# Designing a minibinder against a bacterial DUF2442 protein

The target is a bacterial protein containing DUF2442, a domain of unknown function, and the sequence used may be just one domain of it.

Target sequence: MNYELVDAKYVKDFVVWVQFDDGVQGEIDLKPELYGPVFEPLLDPSQFRKFSIHPEFHTLVWESGADIAPEFLHEKAQSCGGIEENRRF

Its site combines helices, strands and loops, with acidic side chains set among aromatic ones. We approach it with a 92-residue minibinder.

Starting binder: SISRKEAFLIRLSRLADYMVEDPEKGIEKLGGELKKAFKGKDLEISEKDFKEIMNETKEVKKEIKKIKDFKEKMLELKRFLHKIRKKLNELQ

Here is the predicted structure of the unmutated complex.
């Protein structure tokens, strides 16, 4: 099954709202993903806000070439209600 | 939670750390990760499809070696990375 990222908007701090063409949407805290040489420069909020959606691959992408997989964003957006489904035994 | 295939696809997009500094080593790393994921049954694809992907990876490696401009190398590798990502997602 295929889904594509169709919209992304800055919310606050390191939080981005995302929307997919299958109707999935949500706010995702990306701060935990900002590690390593490619992503660490995005800990500067002025750089973090400068994302876009790649016109061919529909990834969340920054000018530096850093990008985040739609599969990750889609799973995180779905997990907004994941607490009810992640029961402990 | 995410499937093993989805976890691999996320790791694939993280190869940027290797590719930013050395695209040729990045493509070698990609090949190794693909082999590991296939042997581990993470990809859920046929041997025929796996061999086709590995052949394409070898061809891109040859193409990247011919490119002199670093930015062009990175763009070609990123394009291939995302083609593989989409192909693996569609083959399940």
């Amino acid at each position: 099954m295929n889904y594509e990222l169709v919209d992304a908007k800055y919310v606050k701090d390191f939080v981005v709202w995302v929307q997919f063409d299958d109707g999935v949407q949500g706010e995702i805290d990306l701060k935990p993903e900002l590690y390593g040489p490619v992503f660490e420069p995005l800990l500067d909020p002025s750089q973090f806000r400068k994302f876009s959606i790649h016109p061919e691959f529909h990834t969340l992408v920054w000018e530096s070439g850093a990008d985040i997989a739609p599969e990750f964003l889609h799973e995180k957006a779905q997990s907004c209600g994941g607490i009810e489904e992640n029961r402990r035994f | 939670s995410i499937s093993r295939k989805e976890a691999f696809l996320i790791r694939l997009s993280r190869l940027a750390d290797y590719m930013v500094e050395d695209p040729e080593k990045g493509i070698e790393k990609l090949g190794g990760e693909l082999k590991k994921a296939f042997k581990g049954k993470d990809l859920e694809i046929s041997e025929k499809d796996f061999k086709e992907i590995m052949n394409e990876t070898k061809e891109v490696k040859k193409e990247i070696k011919k490119i002199k401009d670093f930015k062009e190398k990175m763009l070609e590798l990123k394009r291939f990375l995302h083609k593989i990502r989409k192909k693996l997602n569609e083959l399940q």

All structures and binding outcomes here are computed predictions, not measurements.

Initially, the binder's helix 1 meets target E33, Y35, E71 and F72, while helix 4 meets target E4, E56, F57, D67 and E71. Each candidate is built on and compared with the reference, the best design so far. Its substitutions, all in the binder, carry forward only if it becomes the reference.

## Charged side chains on helices 1 and 4

With K78E and K83R in helix 4, the binder is expected to bind less tightly. K78 forms a salt bridge with target D67 and hydrogen-bonds to the G65 backbone, while K83 only grazes target F57. The candidate has no reliable placement, plausibly because glutamate repels D67.

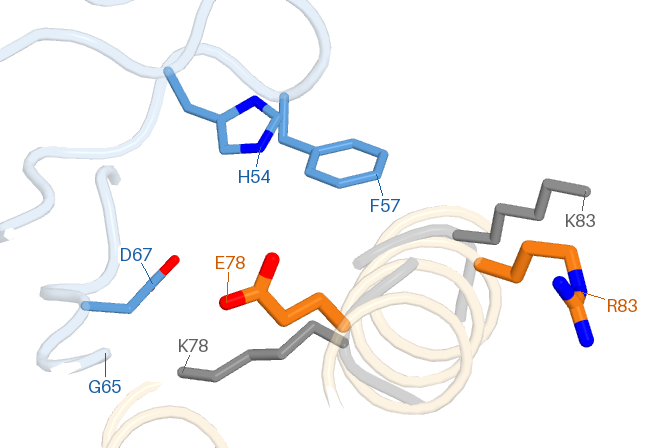
K78E and K83R near target F57, G65 and D67, with old side chains gray, new ones orange and target residues blue. Only one of the repeated predictions is pictured each time, with dashes for its possible hydrogen bonds; the discussion ignores those that don't recur across predictions.

R14E with R79K likely makes a looser binder. R14 pairs with target E33 and lies against Y35; R79 pairs with target E56 and lies against F57. Again the model cannot settle on an arrangement. Charge reversal opposite E33 is the likelier cause, since R79K keeps its charge.

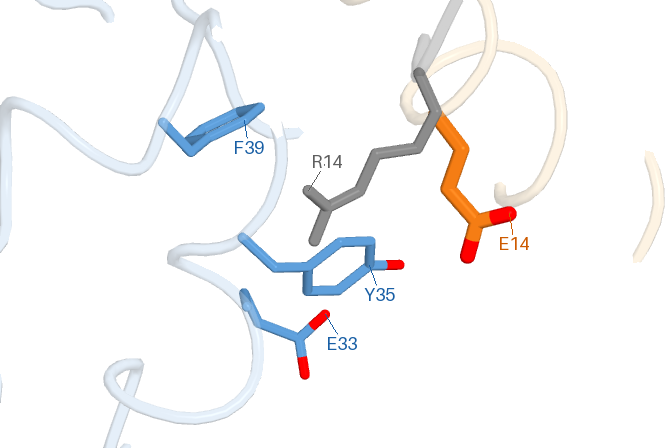
R14E beside target E33, Y35 and F39.

For E6R, D17N and N89R, predicted binding improves. The old residues make little or no contact. The binder now shifts: R6 forms a salt bridge with target E75, N17 rests on target F39, and R89 reaches target M1, the Y3 backbone and E71. Long cationic side chains plausibly suit this acidic surface, though the credit is shared. This candidate becomes the reference.

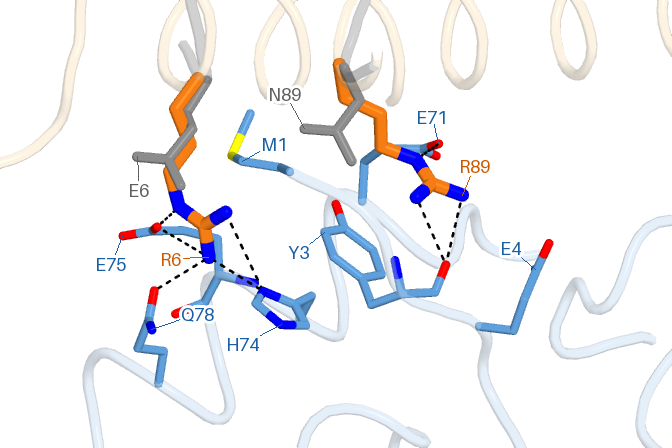
E6R and N89R near target M1, Y3, E71 and E75, with the old binder laid onto the new pose.

## The aromatic patches

Once A7V, N17E and Y18L enter helix 1, binding is expected to decrease. Position 7 makes no lasting contact either way. E17 only brushes target F39, where N17 packs, and L18 loses the tyrosine's contact with target Y35. Thinner aromatic packing may explain the loss.

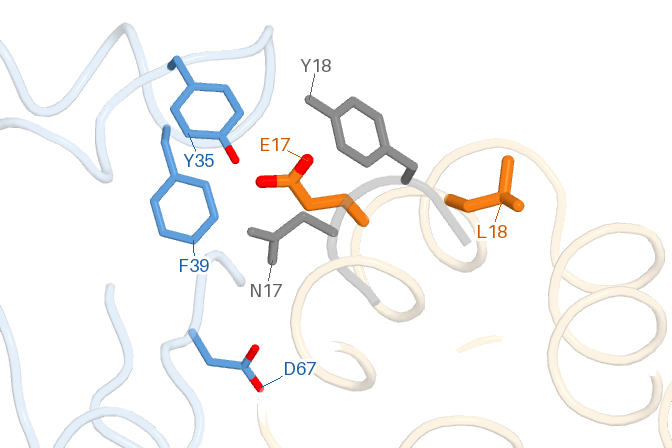
N17E and Y18L near target Y35, F39 and D67.

Following K78N, R79V and H82F, predicted binding is greatly reduced. In the reference, K78 bonds to the target's G65 backbone, R79 pairs with target E56, and H82 bonds to the target's F57 backbone. The candidate has no dependable pose, suggesting that hydrophobic side chains cannot simply replace the polar ones around F57.

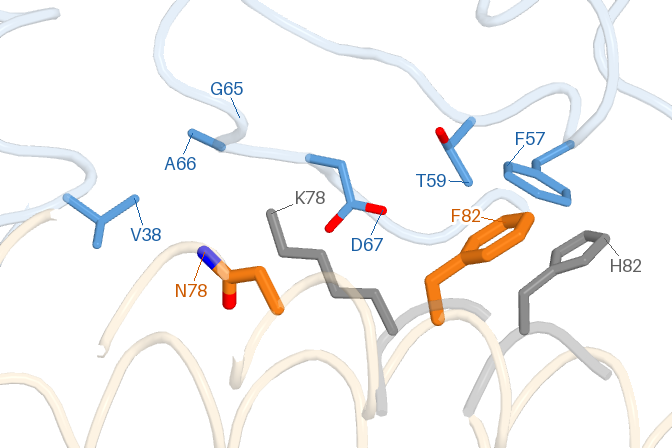
H82F and K78N near target F57, T59, G65 and D67.

## Around target E71

With L9M and N-terminal-facing R89H, the binder is expected to bind less tightly. M9 lies against target E71 just as leucine does. H89 hydrogen-bonds to E71 but gives up arginine's salt bridge and its hold on target M1 and Y3, probably because histidine is shorter and mostly neutral.

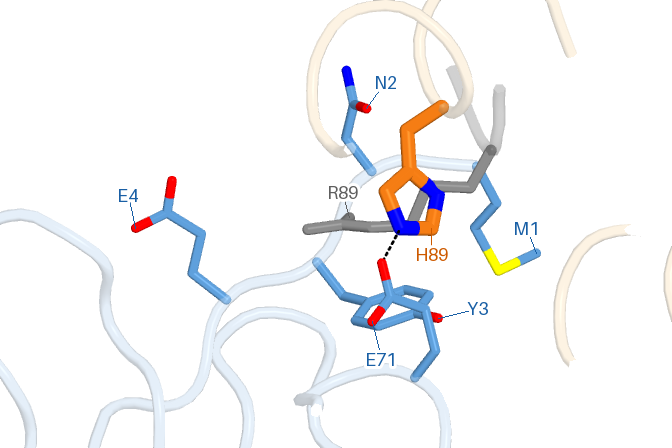
R89H near target M1, Y3, E4 and E71.

I10M with E90D likely loosens binding. M10 keeps isoleucine's contact with target E75 but loses F72, and D90 drops a marginal contact with the target's N-terminus. Branched isoleucine may fit better against the F72 ring.

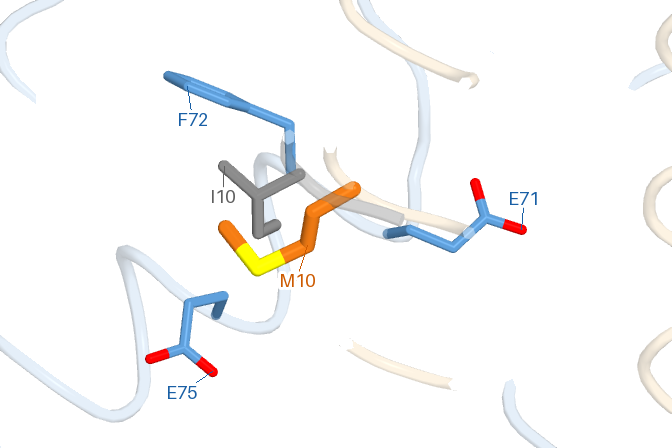
I10M beside target E71, F72 and E75.

For R14D and R85Y, predicted binding deteriorates sharply. The arginines form salt bridges with target E33 and E71, respectively. Neither replacement can do so, and no trustworthy pose emerges. Relieving the proximity of R14 to the like-charged target K76 apparently does not compensate.

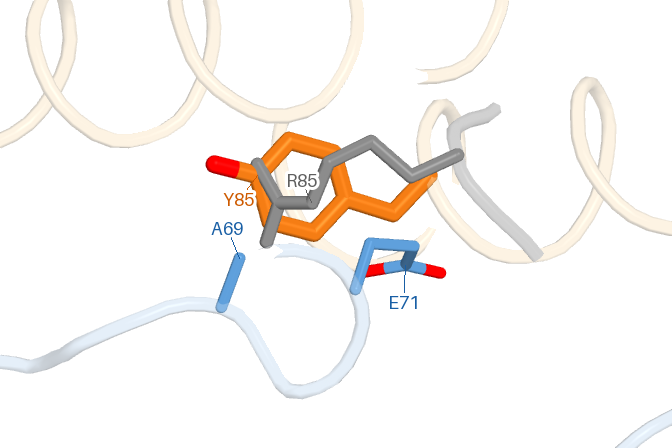
R85Y beside target A69 and E71.

Once R6E, S13D and K86R are made, binding is expected to increase greatly. The restored E6 trades the salt bridge with target E75 for a hydrogen bond to Y3, so arginine is not required here. Where serine barely reaches the target, D13 packs against I68 and A69 and bonds to the A69 backbone, despite the like charge of nearby D67. R86 keeps the salt bridge with target E4 and adds packing on F57. These close fits may outweigh simple charge matching. This is the new reference.

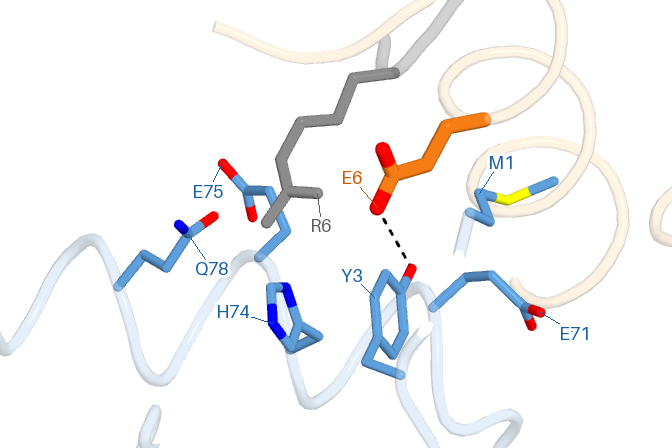
R6E near target M1, Y3, E71 and E75.

## The binder's N-terminus and helix 4

Following I2L, K5L and L77F, predicted binding is much reduced. L2 gains contact with target E75, L5 touches target M1 as lysine does, and position 77 stays off the interface. Binder D13 loses target I68, but these small changes hardly explain so large a drop.

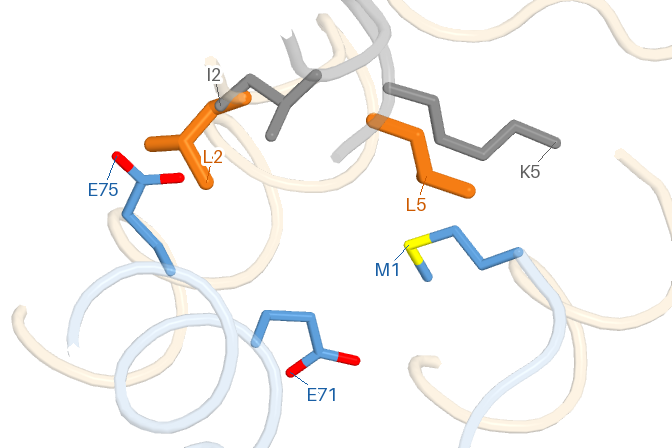
I2L and K5L near target M1, E71 and E75.

With only K5L and L77F, the binder is still expected to bind far less tightly, so the loss does not require I2L. L5 again touches target M1, while binder L9 loses M1 and D13 loses target I68. The contacts do not reveal which substitution is responsible.

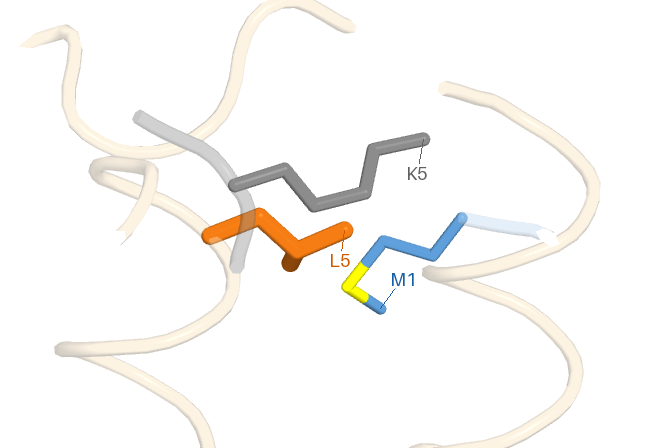
K5L beside target M1.

Y18I, K78F and R89Q likely make a far looser binder. In the reference, Y18 rests on target Y35, K78 pairs with target D67, and R89 pairs with target E4 and E71. The replacements remove that ring and those charges, which may be why the candidate cannot be placed reliably.

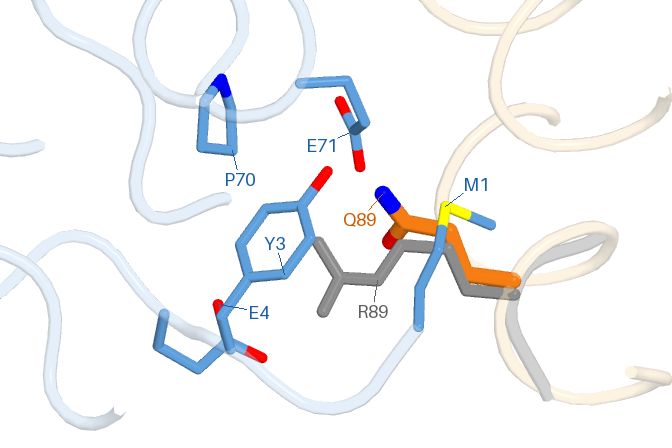
R89Q near target M1, Y3, E4 and E71, with the variant laid onto the earlier design's pose.

For I2L and L81V, predicted binding improves. L2, in the opening loop, reaches target E75 where isoleucine does not, and the binder's S1 backbone bonds to E75 too. Position 81 stays out of contact, while binder N17 and K78 gain bonds to the target backbone. A better-anchored N-terminus may help, though V81 could act indirectly. The candidate becomes the reference.

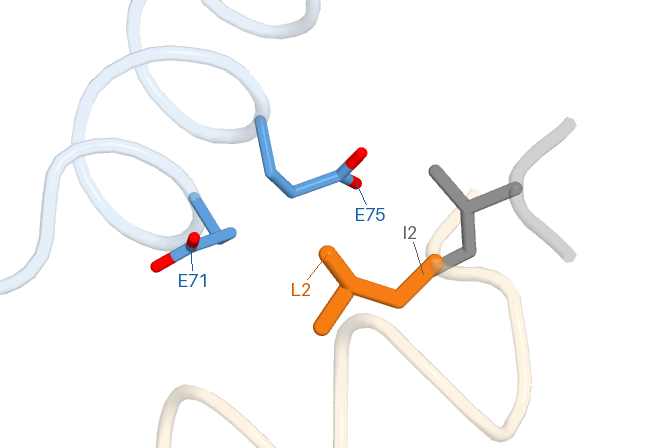
I2L near target E71 and E75.

## The target's N-terminus and the D67 strand

Once L2N, D13N and R89W are introduced, binding is expected to decrease. N2 moves from target E75 to M1. N13 removes the charge conflict with target D67 and bonds to it, but loses the A69 backbone bond. W89 touches target M1 and E71, yet lacks arginine's salt bridges and Y3 backbone bond. The losses seem to outweigh the relief.

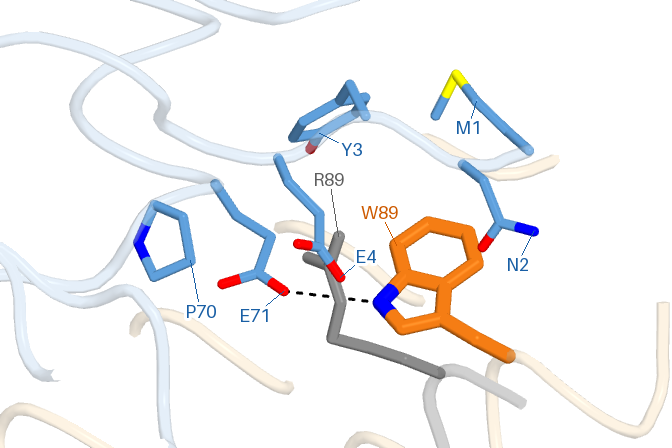
R89W near target M1, Y3, E4 and E71.

Following L9R, D13F and R86Y, predicted binding falls steeply. R9 turns packing on target E71 into a salt bridge, while binder R89 loses its own to E71, perhaps through competition. F13 spreads over target T59 and D67 through A69 but cannot make aspartate's backbone bond. Y86 keeps target F57 but has only a hydrogen bond to E4 in place of a salt bridge. Broader contact need not mean better contact.

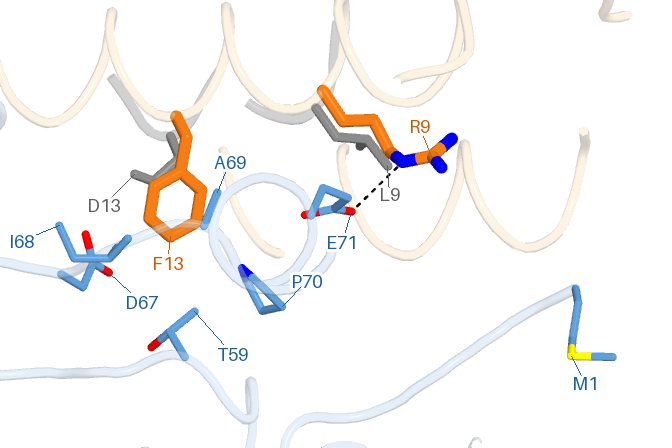
D13F and L9R near target T59, D67, I68, A69 and E71.

With E6I and R89T, the binder is expected to bind far less tightly. I6 keeps target M1 but loses Y3 and E71, and short T89 scarcely reaches M1 or E71. Both changes plausibly undo the polar network around the target's N-terminus.

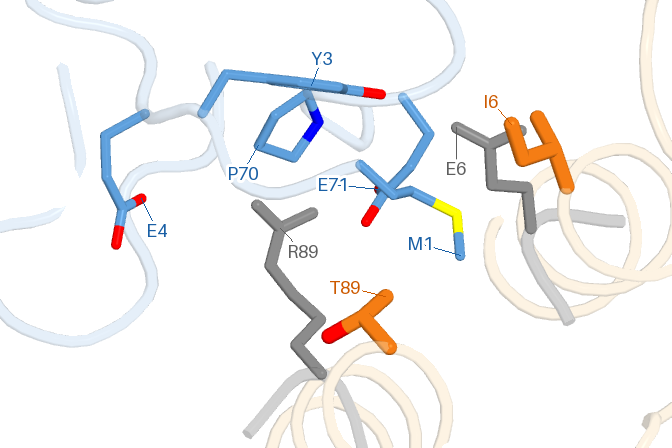
R89T and E6I near target M1, Y3, E4 and E71.

## The rim of the interface

E21D, M74R and L77F likely make a tighter binder. D21, in a loop, gives up a faint contact with target P37, and positions 74 and 77 in helix 4 make no lasting contact before or after. Binder L9 regains target M1, but the contacts leave the gain largely unexplained. L77F is tolerated here, which casts suspicion on K5L in the earlier losses, although the background differs. This candidate becomes the reference.

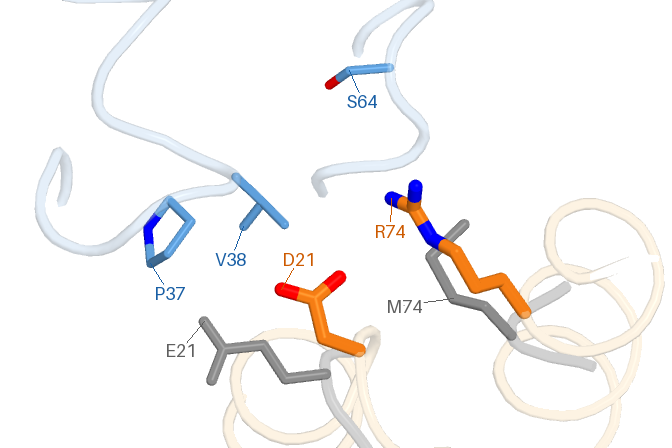
E21D and M74R near target P37, V38 and S64.

## What the target asks of a binder

That candidate is the best overall, with a confidently modelled interface and much stronger predicted binding than the start. It carries I2L, S13D, D17N, E21D, M74R, L77F, L81V, K86R and N89R.

Final binder: SLSRKEAFLIRLDRLANYMVDDPEKGIEKLGGELKKAFKGKDLEISEKDFKEIMNETKEVKKEIKKIKDFKEKRLEFKRFVHKIRRKLRELQ

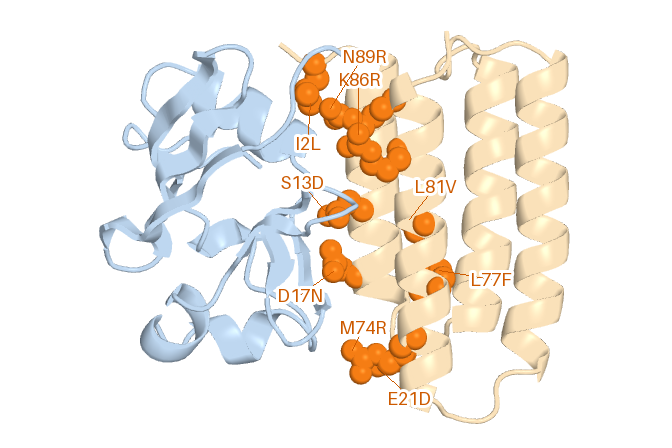
The final complex, with the target pale blue, the binder pale orange and side chains that differ from the start as orange spheres.

Substitutions came in groups, so individual preferences are inferences. The predictions favor long cationic side chains facing the target's acids: binder R14 for E33, K78 for D67, R85 for E71, R86 for E4, and R89 for E4, E71 and the N-terminal backbone.

They also favor well-placed hydrogen bonds, from binder E6 to target Y3, D13 to the A69 backbone, and N17 and H82 to D67. Packing completes the interface, with binder L2 on target E75, L9 on M1 and E71, I10 on F72, V20 on V38, and R79, H82 and R86 on F57.

The predictions argue against acids at binder positions 14 and 78, against giving up arginine at 89, and against hydrophobic replacements for the polar residues at 5, 6, 13, 78 and 82.